Side-chain replacements in a minibinder against a bacterial acetyltransferase

The target was [ribosomal protein bS18]-alanine N-acetyltransferase from Burkholderiales.

Target sequence: MDLTLITPHYGRLGFADVDSILTIEERVYAHPWTRGNFTDSFSSGYEAFGFRGAEQDLFAYFVVMHILDELHLLNFAVDLPYQGQGYAKLLMDKLFTYAQEHASASILLEVRRSNVRAISVYEGAGFAAIGVRKGYYPAHDNQREDAIVMRRIC

Starting binder sequence: MSKLTLSQQQEIERLIRMSKEEAKRYIRNNPDFSEEMKAELIEAAEDPEDFTAVMLKQQGLKPQGDI

Modelled complex:
């Protein structure tokens, strides 16, 4: 079924949004960032943006860090009820506009090697795999999982 | 909170701009790095793009790219 997208309200996120962010983060990631990870990110000057619905409920966000002329995508999430409806693409379009407005030469990200769906989505958005970070992510039973490093030239 | 003498972004950029020898000296002399962190950063000096990954990992900040 082709669901009609709501018109999300895009905006900057900050310390006041940490509770809303954590609710989503803990729902969508098996190994979520902690509250401290988000508060340290904001204290370090990393920037976050997200989508809200008509009742101002946050449902998607990303976090970025500038390193020289590269933009590092540190976190990207769409809340479970909103997944599979095109909001990830819309939020990625916002990320690409942000990168262009800040004259970034490229965007970098890491993604679990096993997440073939996410890798395919990023490839469709113009990212290419450029490397592997062995054992980068925690996994089940005290195991580790490799990260695929991906880059999009802006 | 007054822990921001340099942003993590600024610290990573500083390390990337240094020569290999300068970066290793800076890392060894930094009182804020644990010995484990120093060892990982010194190894990363061979490929400066690895500084970002090591710094994020040591702060428990693993990028979340699942969508």
């Amino acid at each position: 079924m082709d669901l009609t997208l709501i018109t999300p309200h895009y905006g900057r996120l900050g310390f006041a949004d940490v509770d809303s962010i954590l609710t989503i983060e803990e729902r969508v990631y098996a190994h979520p960032w902690t509250r401290g990870n988000f508060t340290d990110s904001f204290s370090s000057g990393y920037e976050a943006f997200g989508f809200r619905g008509a009742e101002q409920d946050l449902f998607a966000y990303f976090v970025v860090m500038h390193i020289l002329d590269e933009l590092h995508l540190l976190n990207f999430a769409v809340d479970l009820p909103y997944q599979g409806q095109g909001y990830a693409k819309l939020l990625m379009d916002k990320l690409f506009t942000y990168a262009q407005e800040h004259a970034s030469a490229s965007i970098l990200l890491e993604v679990r090697r096993s997440n073939v769906r996410a890798i395919s989505v990023y490839e469709g958005a113009g990212f290419a795999a450029i490397g592997v970070r062995k054992g980068y992510y925690p996994a089940h039973d005290n195991q580790r999982e490799d990260a695929i490093v991906m880059r999009r030239i802006c | 909170m007054s822990k921001l003498t340099l942003s993590q972004q600024q610290e990573i950029e500083r390390l990337i701009r240094m020569s290999k020898e300068e970066a290793k000296r800076y890392i060894r002399n930094n009182p804020d790095f644990s010995e484990e962190m120093k060892a990982e950063l010194i190894e990363a000096a061979e490929d400066p793009e690895d500084f970002t990954a090591v710094m994020l990992k040591q702060q428990g900040l693993k990028p979340q790219g699942d969508i």

All structures and effects on binding described here are computed predictions, presumably reasonable but never measured.

The first step made the binder loop replacements Leu4Phe and Asp66Asn. Neither old residue had assignable contacts, because the starting design had no reliable placement on the target. The pair was predicted to leave binding about unchanged. The placement stayed uncertain, and the starting design remained the parent sequence, the best so far on which each step was built.

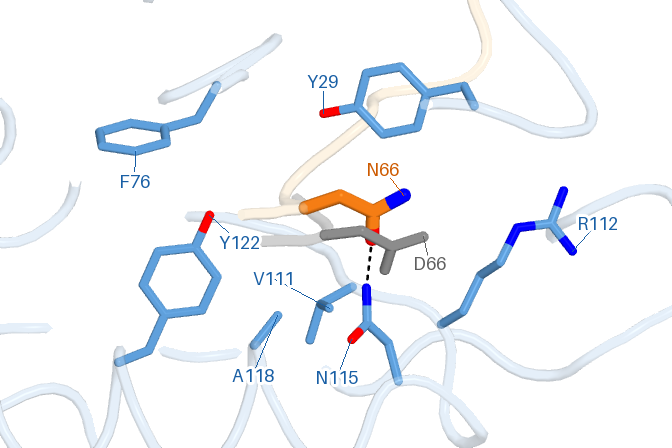
Asp66Asn, with the old side chain gray, the new one orange, and target residues including Tyr29, Arg112 and Asn115 blue. Here and below, any dashes link polar atoms that lie close in one sampled model; only those that persist from model to model count as bonds in the text.

Lys3Glu and Gly65Trp altered two other loop residues without defined partners. For this variant, predicted binding strength stayed about the same. Again no dependable placement emerged, and neither replacement was kept.

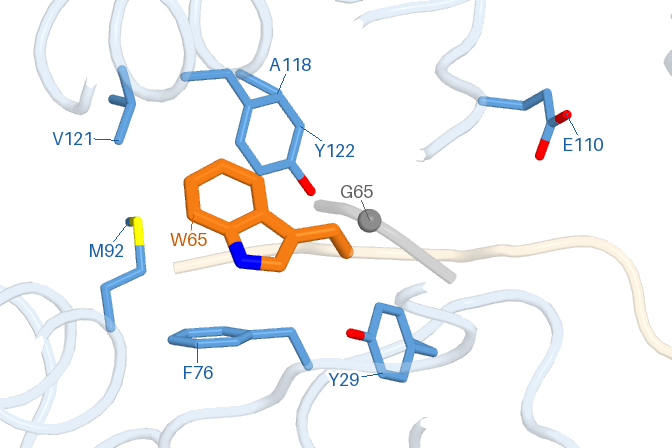
Gly65Trp near target Phe76, Glu110 and Tyr122.

Glu13Gln, in helix 1, was combined with Gly65Ala, again at positions without known contacts. Following these replacements, predicted binding was enhanced, and the variant became the parent sequence. Gln13 hydrogen-bonded to the backbone of target His66. Ala65 rested against target Tyr122, while its backbone bonded to that residue and to target Glu110. A methyl group may have steadied the flexible tail, although the two replacements were not tested separately.

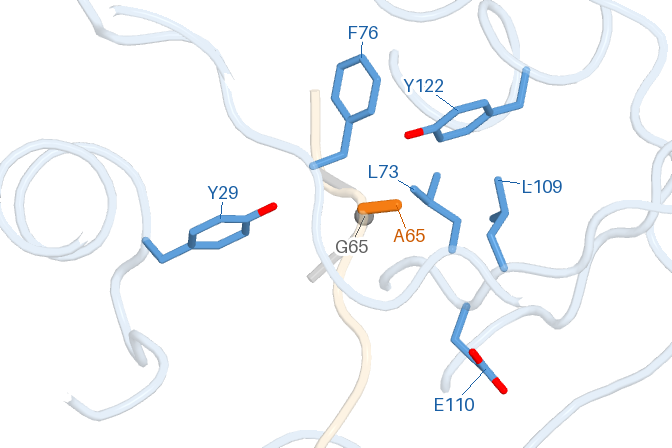
Gly65Ala near target Leu73, Glu110 and Tyr122.

Gln9Asn shortened a helix 1 side chain that hydrogen-bonded to target Tyr46, and Ala65Thr enlarged the alanine beside target Tyr122. Carrying both, the binder formed a weaker predicted interaction than the parent sequence, and they were dropped. It could no longer be placed reliably, so the contacts offered no explanation.

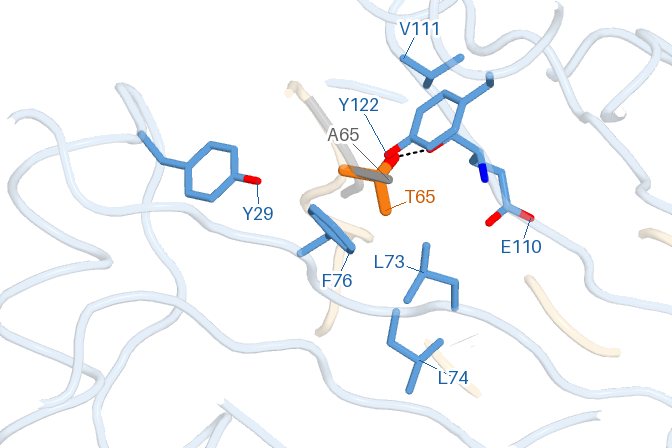
Ala65Thr near target Phe76, Glu110 and Tyr122.

The next step combined Gln8Lys, Gln9Arg, Glu49Asp and Lys62Ile. In helix 1, Gln8 had no lasting partner and Gln9 bonded to target Tyr46. Glu49, in helix 4, grazed target Ile130 and Arg133, while Lys62, in the tail, lay against target Tyr136 near Arg144. The four rendered the binder far stickier in the prediction and were carried forward. Lys8 formed a salt bridge with target Asp40, as did Asp49 with target Arg151, and Arg9 lay across target Ser44, Tyr46 and Met65. Ile62 contacted target Tyr136 and Tyr137 without the repulsion from Arg144. Better charge matching and nonpolar packing probably shared the credit.

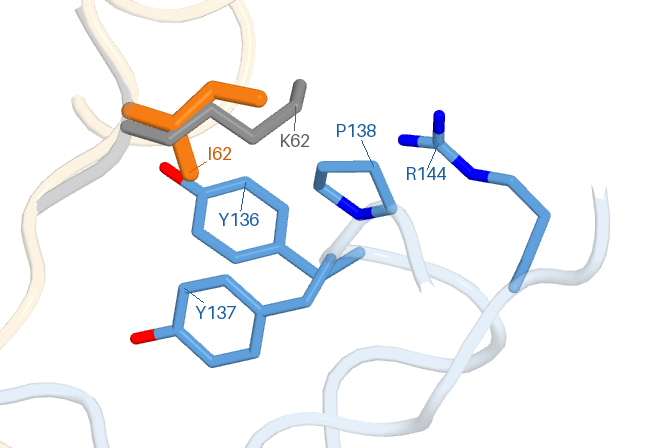
Lys62Ile near target Tyr136, Tyr137 and Arg144.

Ser7Thr was then paired with Asp66Asn. Ser7, just before helix 1, touched target Ser44, while Asp66 made a salt bridge with target Arg112 and hydrogen bonds to target Tyr29 and Asn115. Against the parent sequence, the pair was predicted to lose heavily on binding and was discarded. Thr7 still touched target Ser44, but Asn66 shifted toward target Val28, Phe76 and Gln83, and binder Ala65 lost its backbone bonds. Removing the charge probably released the tail from its anchor.

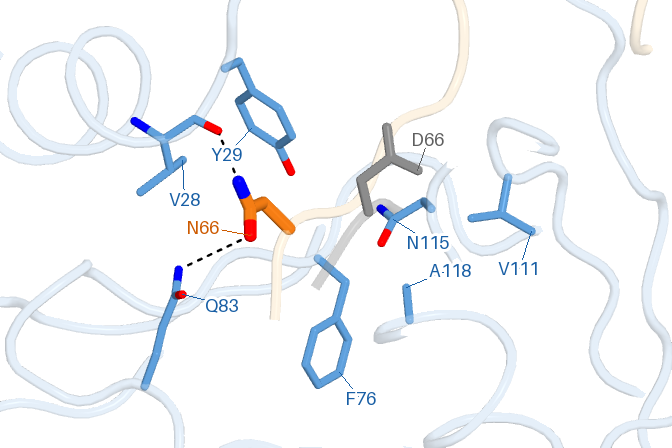
Asp66Asn near target Val28, Phe76 and Gln83.

Ser7Thr, beside target Ser44, was also tried with Thr52Val, at a helix 4 position touching target Ile67. This combination was predicted to make a better binder and became the parent sequence. Thr7 gained a hydrogen bond to the backbone of target Ser44, and Val52 settled against target His72. Binder Arg9 also bonded to target Ser44, although Lys8 lost its salt bridge. Valine may have suited its surroundings better than the similarly shaped but polar threonine, though neither replacement was isolated.

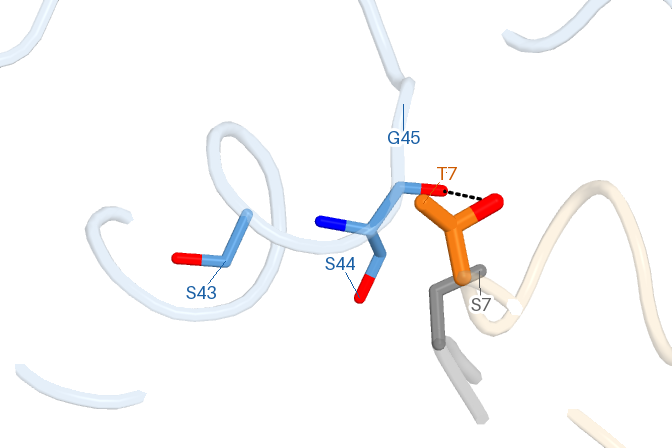
Ser7Thr near target Ser43, Ser44 and Gly45.

Asp49Val, Asp50Asn, Leu61Ala and Asp66Met came together. The three aspartates had paired with target Arg151, Arg133 and Arg112, respectively, and Leu61 had leaned on target Trp33. Predicted binding strength shrank sharply, and the variant was set aside. Asn50 still hydrogen-bonded to target Arg133 and Ala61 still reached target Trp33, but all three salt bridges were gone, which was the likeliest cause.

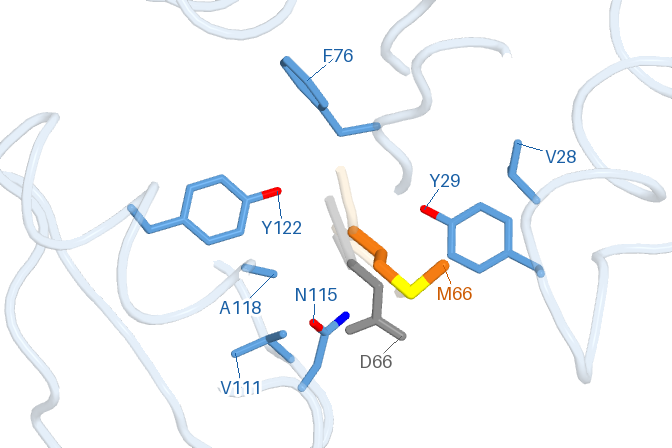
Asp66Met near target Tyr29, Phe76 and Asn115.

Ile16Val trimmed a helix 1 residue that brushed target Ile67 and Leu68, while Asp66Asn neutralized the partner of target Arg112. Following these replacements, modelled binding was reduced, and the parent sequence stood. Val16 kept the same marginal contacts, whereas Asn66 again moved toward target Val28 and Gln83, which suggested that the tail was responsible.

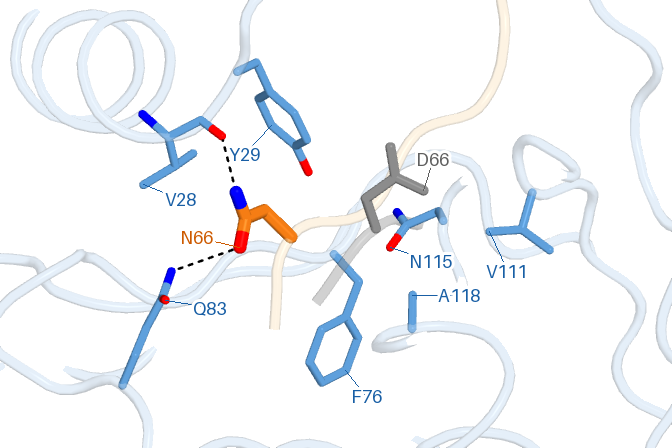
Asp66Asn near target Val28, Tyr29 and Gln83.

Arg9Met was combined with Leu61Ala. Arg9 had covered target Gly45, Tyr46 and Met65 and bonded to the backbone of target His66, while Leu61 touched target Trp33. Carrying both, the binder formed a weaker computed interaction, and neither was retained. Met9 lay against target Asp40 and Tyr46, the neighboring binder residues rearranged, and Ala61 touched target Trp33 and Asn37. Methionine cannot supply arginine's side-chain hydrogen bonds, though the smaller residue at 61 may also have mattered.

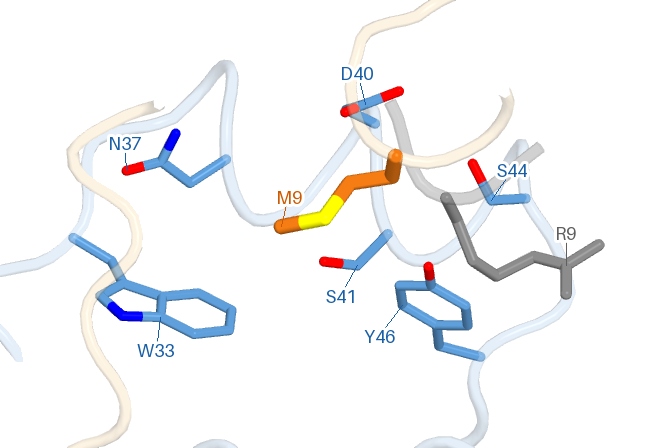
Arg9Met, with the old binder laid onto the new pose, near target Asp40, Ser44 and Tyr46.

Another step introduced Leu56Ile, Gly60Thr, Ile62Glu and Gln64His. Leu56, in helix 4, had contacted target Tyr46 and Met65, Gly60 had bonded to target Asn37, and Ile62 had met target Tyr136 and Tyr137. Gln64 had hydrogen-bonded to target Glu25 and, through its backbone, to target Leu74 and Phe76. The set was predicted to render the binder far less sticky and was rejected. No reliable placement survived. A carboxylate against the two tyrosines was plausibly costly, but any of the four could have contributed.

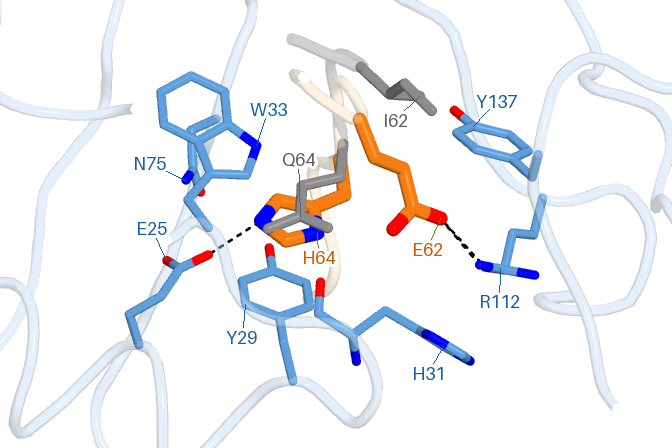
Gln64His and Ile62Glu near target Glu25, Trp33 and Tyr137.

Lys8Glu, Ile12Leu, Leu61Gln and Ala65Val changed residues that touched target Ser44, Ile67, Trp33 and Tyr122, respectively. Against the parent sequence, the variant was expected to lose on binding and was not kept. Gln61 added hydrogen bonds to target Asn37 and Ser41, and Val65 reached target Leu73, Phe76 and Val111 but gave up the backbone bond to target Glu110. Glu8 and Leu12 made little contact. A displaced tail and a looser helix 1 may have outweighed the additions.

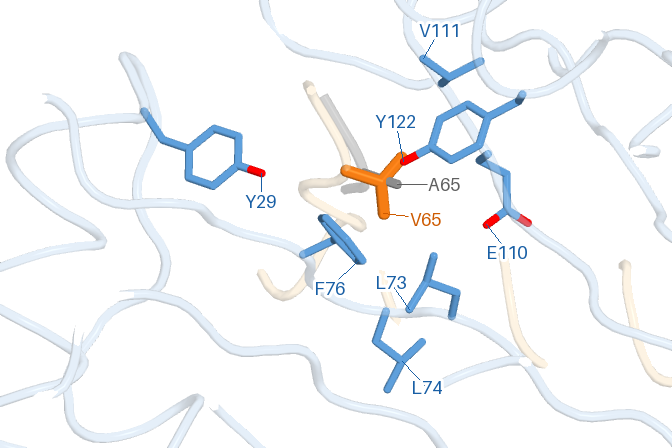
Ala65Val near target Leu73, Glu110 and Tyr122.

Arg25Glu, at a helix 2 position with no persistent target contact, accompanied Asp66Asn at the salt bridge to target Arg112. The pair was predicted to make a poorer binder and was dropped. Glu25 found no partner, while Asn66 shifted as before and binder Ala65 lost its backbone bonds. The recurrence alongside different companions strengthened the case for aspartate at 66 once the binder had a settled placement.

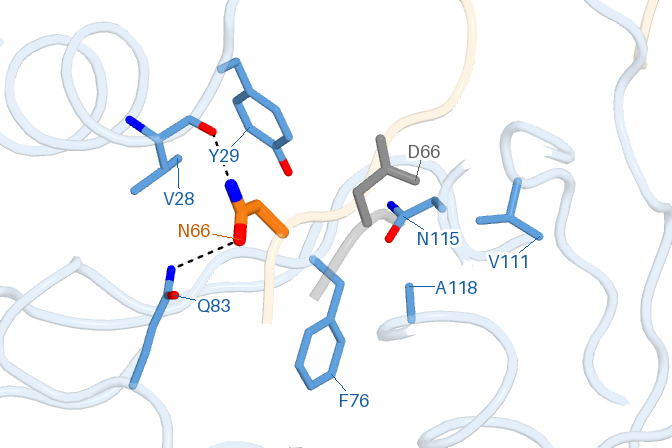
Asp66Asn near target Phe76, Gln83 and Asn115.

Lys8Glu, Arg9Gln, Leu61Phe and Gln64Glu followed. Lys8 and Arg9 had engaged the target around Ser44, Leu61 had touched target Trp33, and Gln64 had bonded to target Glu25. Predicted binding strength fell steeply, leaving the parent sequence in place. Glu64 paired with target Arg112 but lost its bonds to target Glu25 and Phe76. Phe61 still met target Trp33, Gln9 kept only target Tyr46, and Glu8 was disengaged. Repulsion from target Glu25 may have redirected the tail while helix 1 lost its grip.

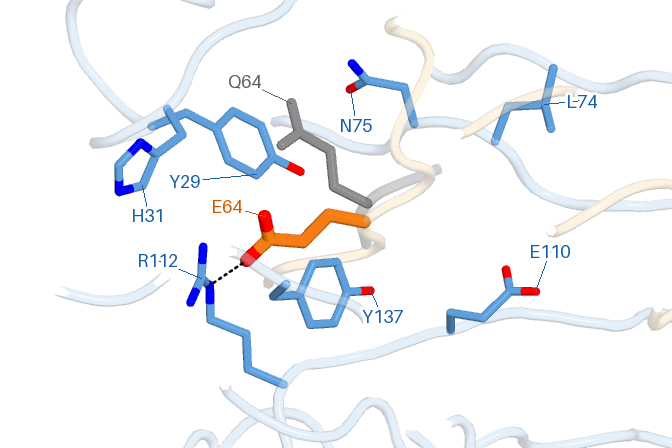
Gln64Glu near target Tyr29, Arg112 and Tyr137.

Arg14Glu and Tyr26Glu altered residues in helices 1 and 2 that had no stable contact with the target. Following these replacements, computed binding was reduced, and both were discarded. Neither glutamate engaged the target, although contacts around target Ser44 were lost. The contacts did not directly explain the result, and an effect on the binder's own fold or charge was possible.

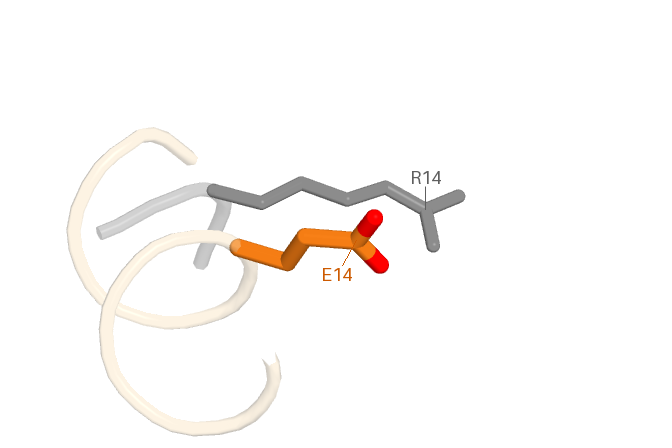
Arg14Glu, with no target residue close enough to be drawn.

Val52His and Ala65Leu enlarged residues resting on target His72 and Tyr122, respectively. Carrying them, the binder formed a far weaker predicted interaction than the parent sequence, and they were not adopted. His52 hydrogen-bonded to target Tyr46 and His72, and Leu65 spread onto target Leu73, Leu74 and Leu109. However, the backbone bond to target Glu110 disappeared, as did contacts of binder Thr7 and Lys8 with target Ser44. The added bulk probably disturbed the seating of the binder.

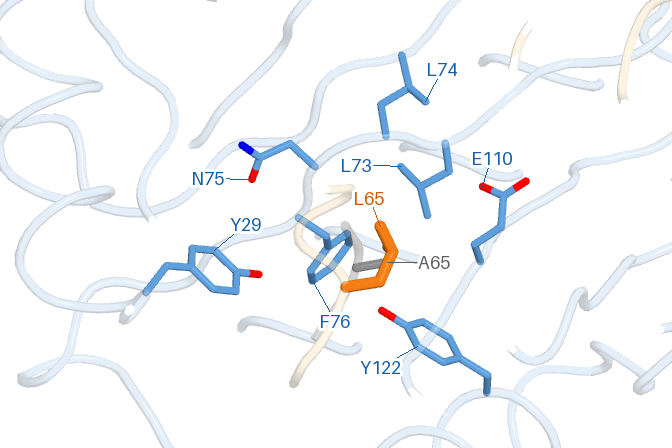
Ala65Leu near target Leu73, Glu110 and Tyr122.

The best design overall came from the seventh step and carried Ser7Thr, Gln8Lys, Gln9Arg, Glu13Gln, Glu49Asp, Thr52Val, Lys62Ile and Gly65Ala. It was predicted to bind far better than the starting design, with a confidently modelled interface.

Final binder sequence: MSKLTLTKRQEIQRLIRMSKEEAKRYIRNNPDFSEEMKAELIEAAEDPDDFVAVMLKQQGLIPQADI

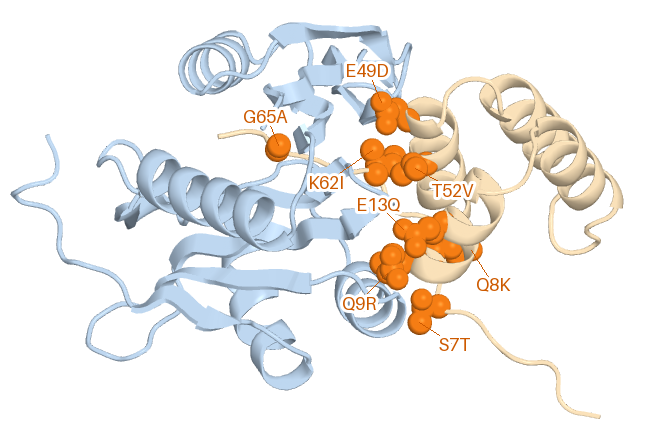
The final complex, with the target pale blue, the binder pale orange, and side chains that differ from the start as orange spheres.

The predictions favored a closely fitted binder tail: nonpolar Ile62 against target Tyr136 and Tyr137, neutral Gln64 bonding to target Glu25, small Ala65 allowing a backbone bond to target Glu110, and acidic Asp66 paired with target Arg112. In helix 4 they favored aspartates at 49 and 50, facing target Arg151 and Arg133, with nonpolar Val52 and Leu56. Binder Thr7 and Arg9 held the region around target Ser44, where hydrogen bonding appeared useful. Although every replacement was judged in company with others, the predictions argued against removing the interface aspartates, enlarging Ala65, or placing glutamate at binder positions 8, 62 or 64. Extra contacts did not compensate when the tail lost its original backbone bonds.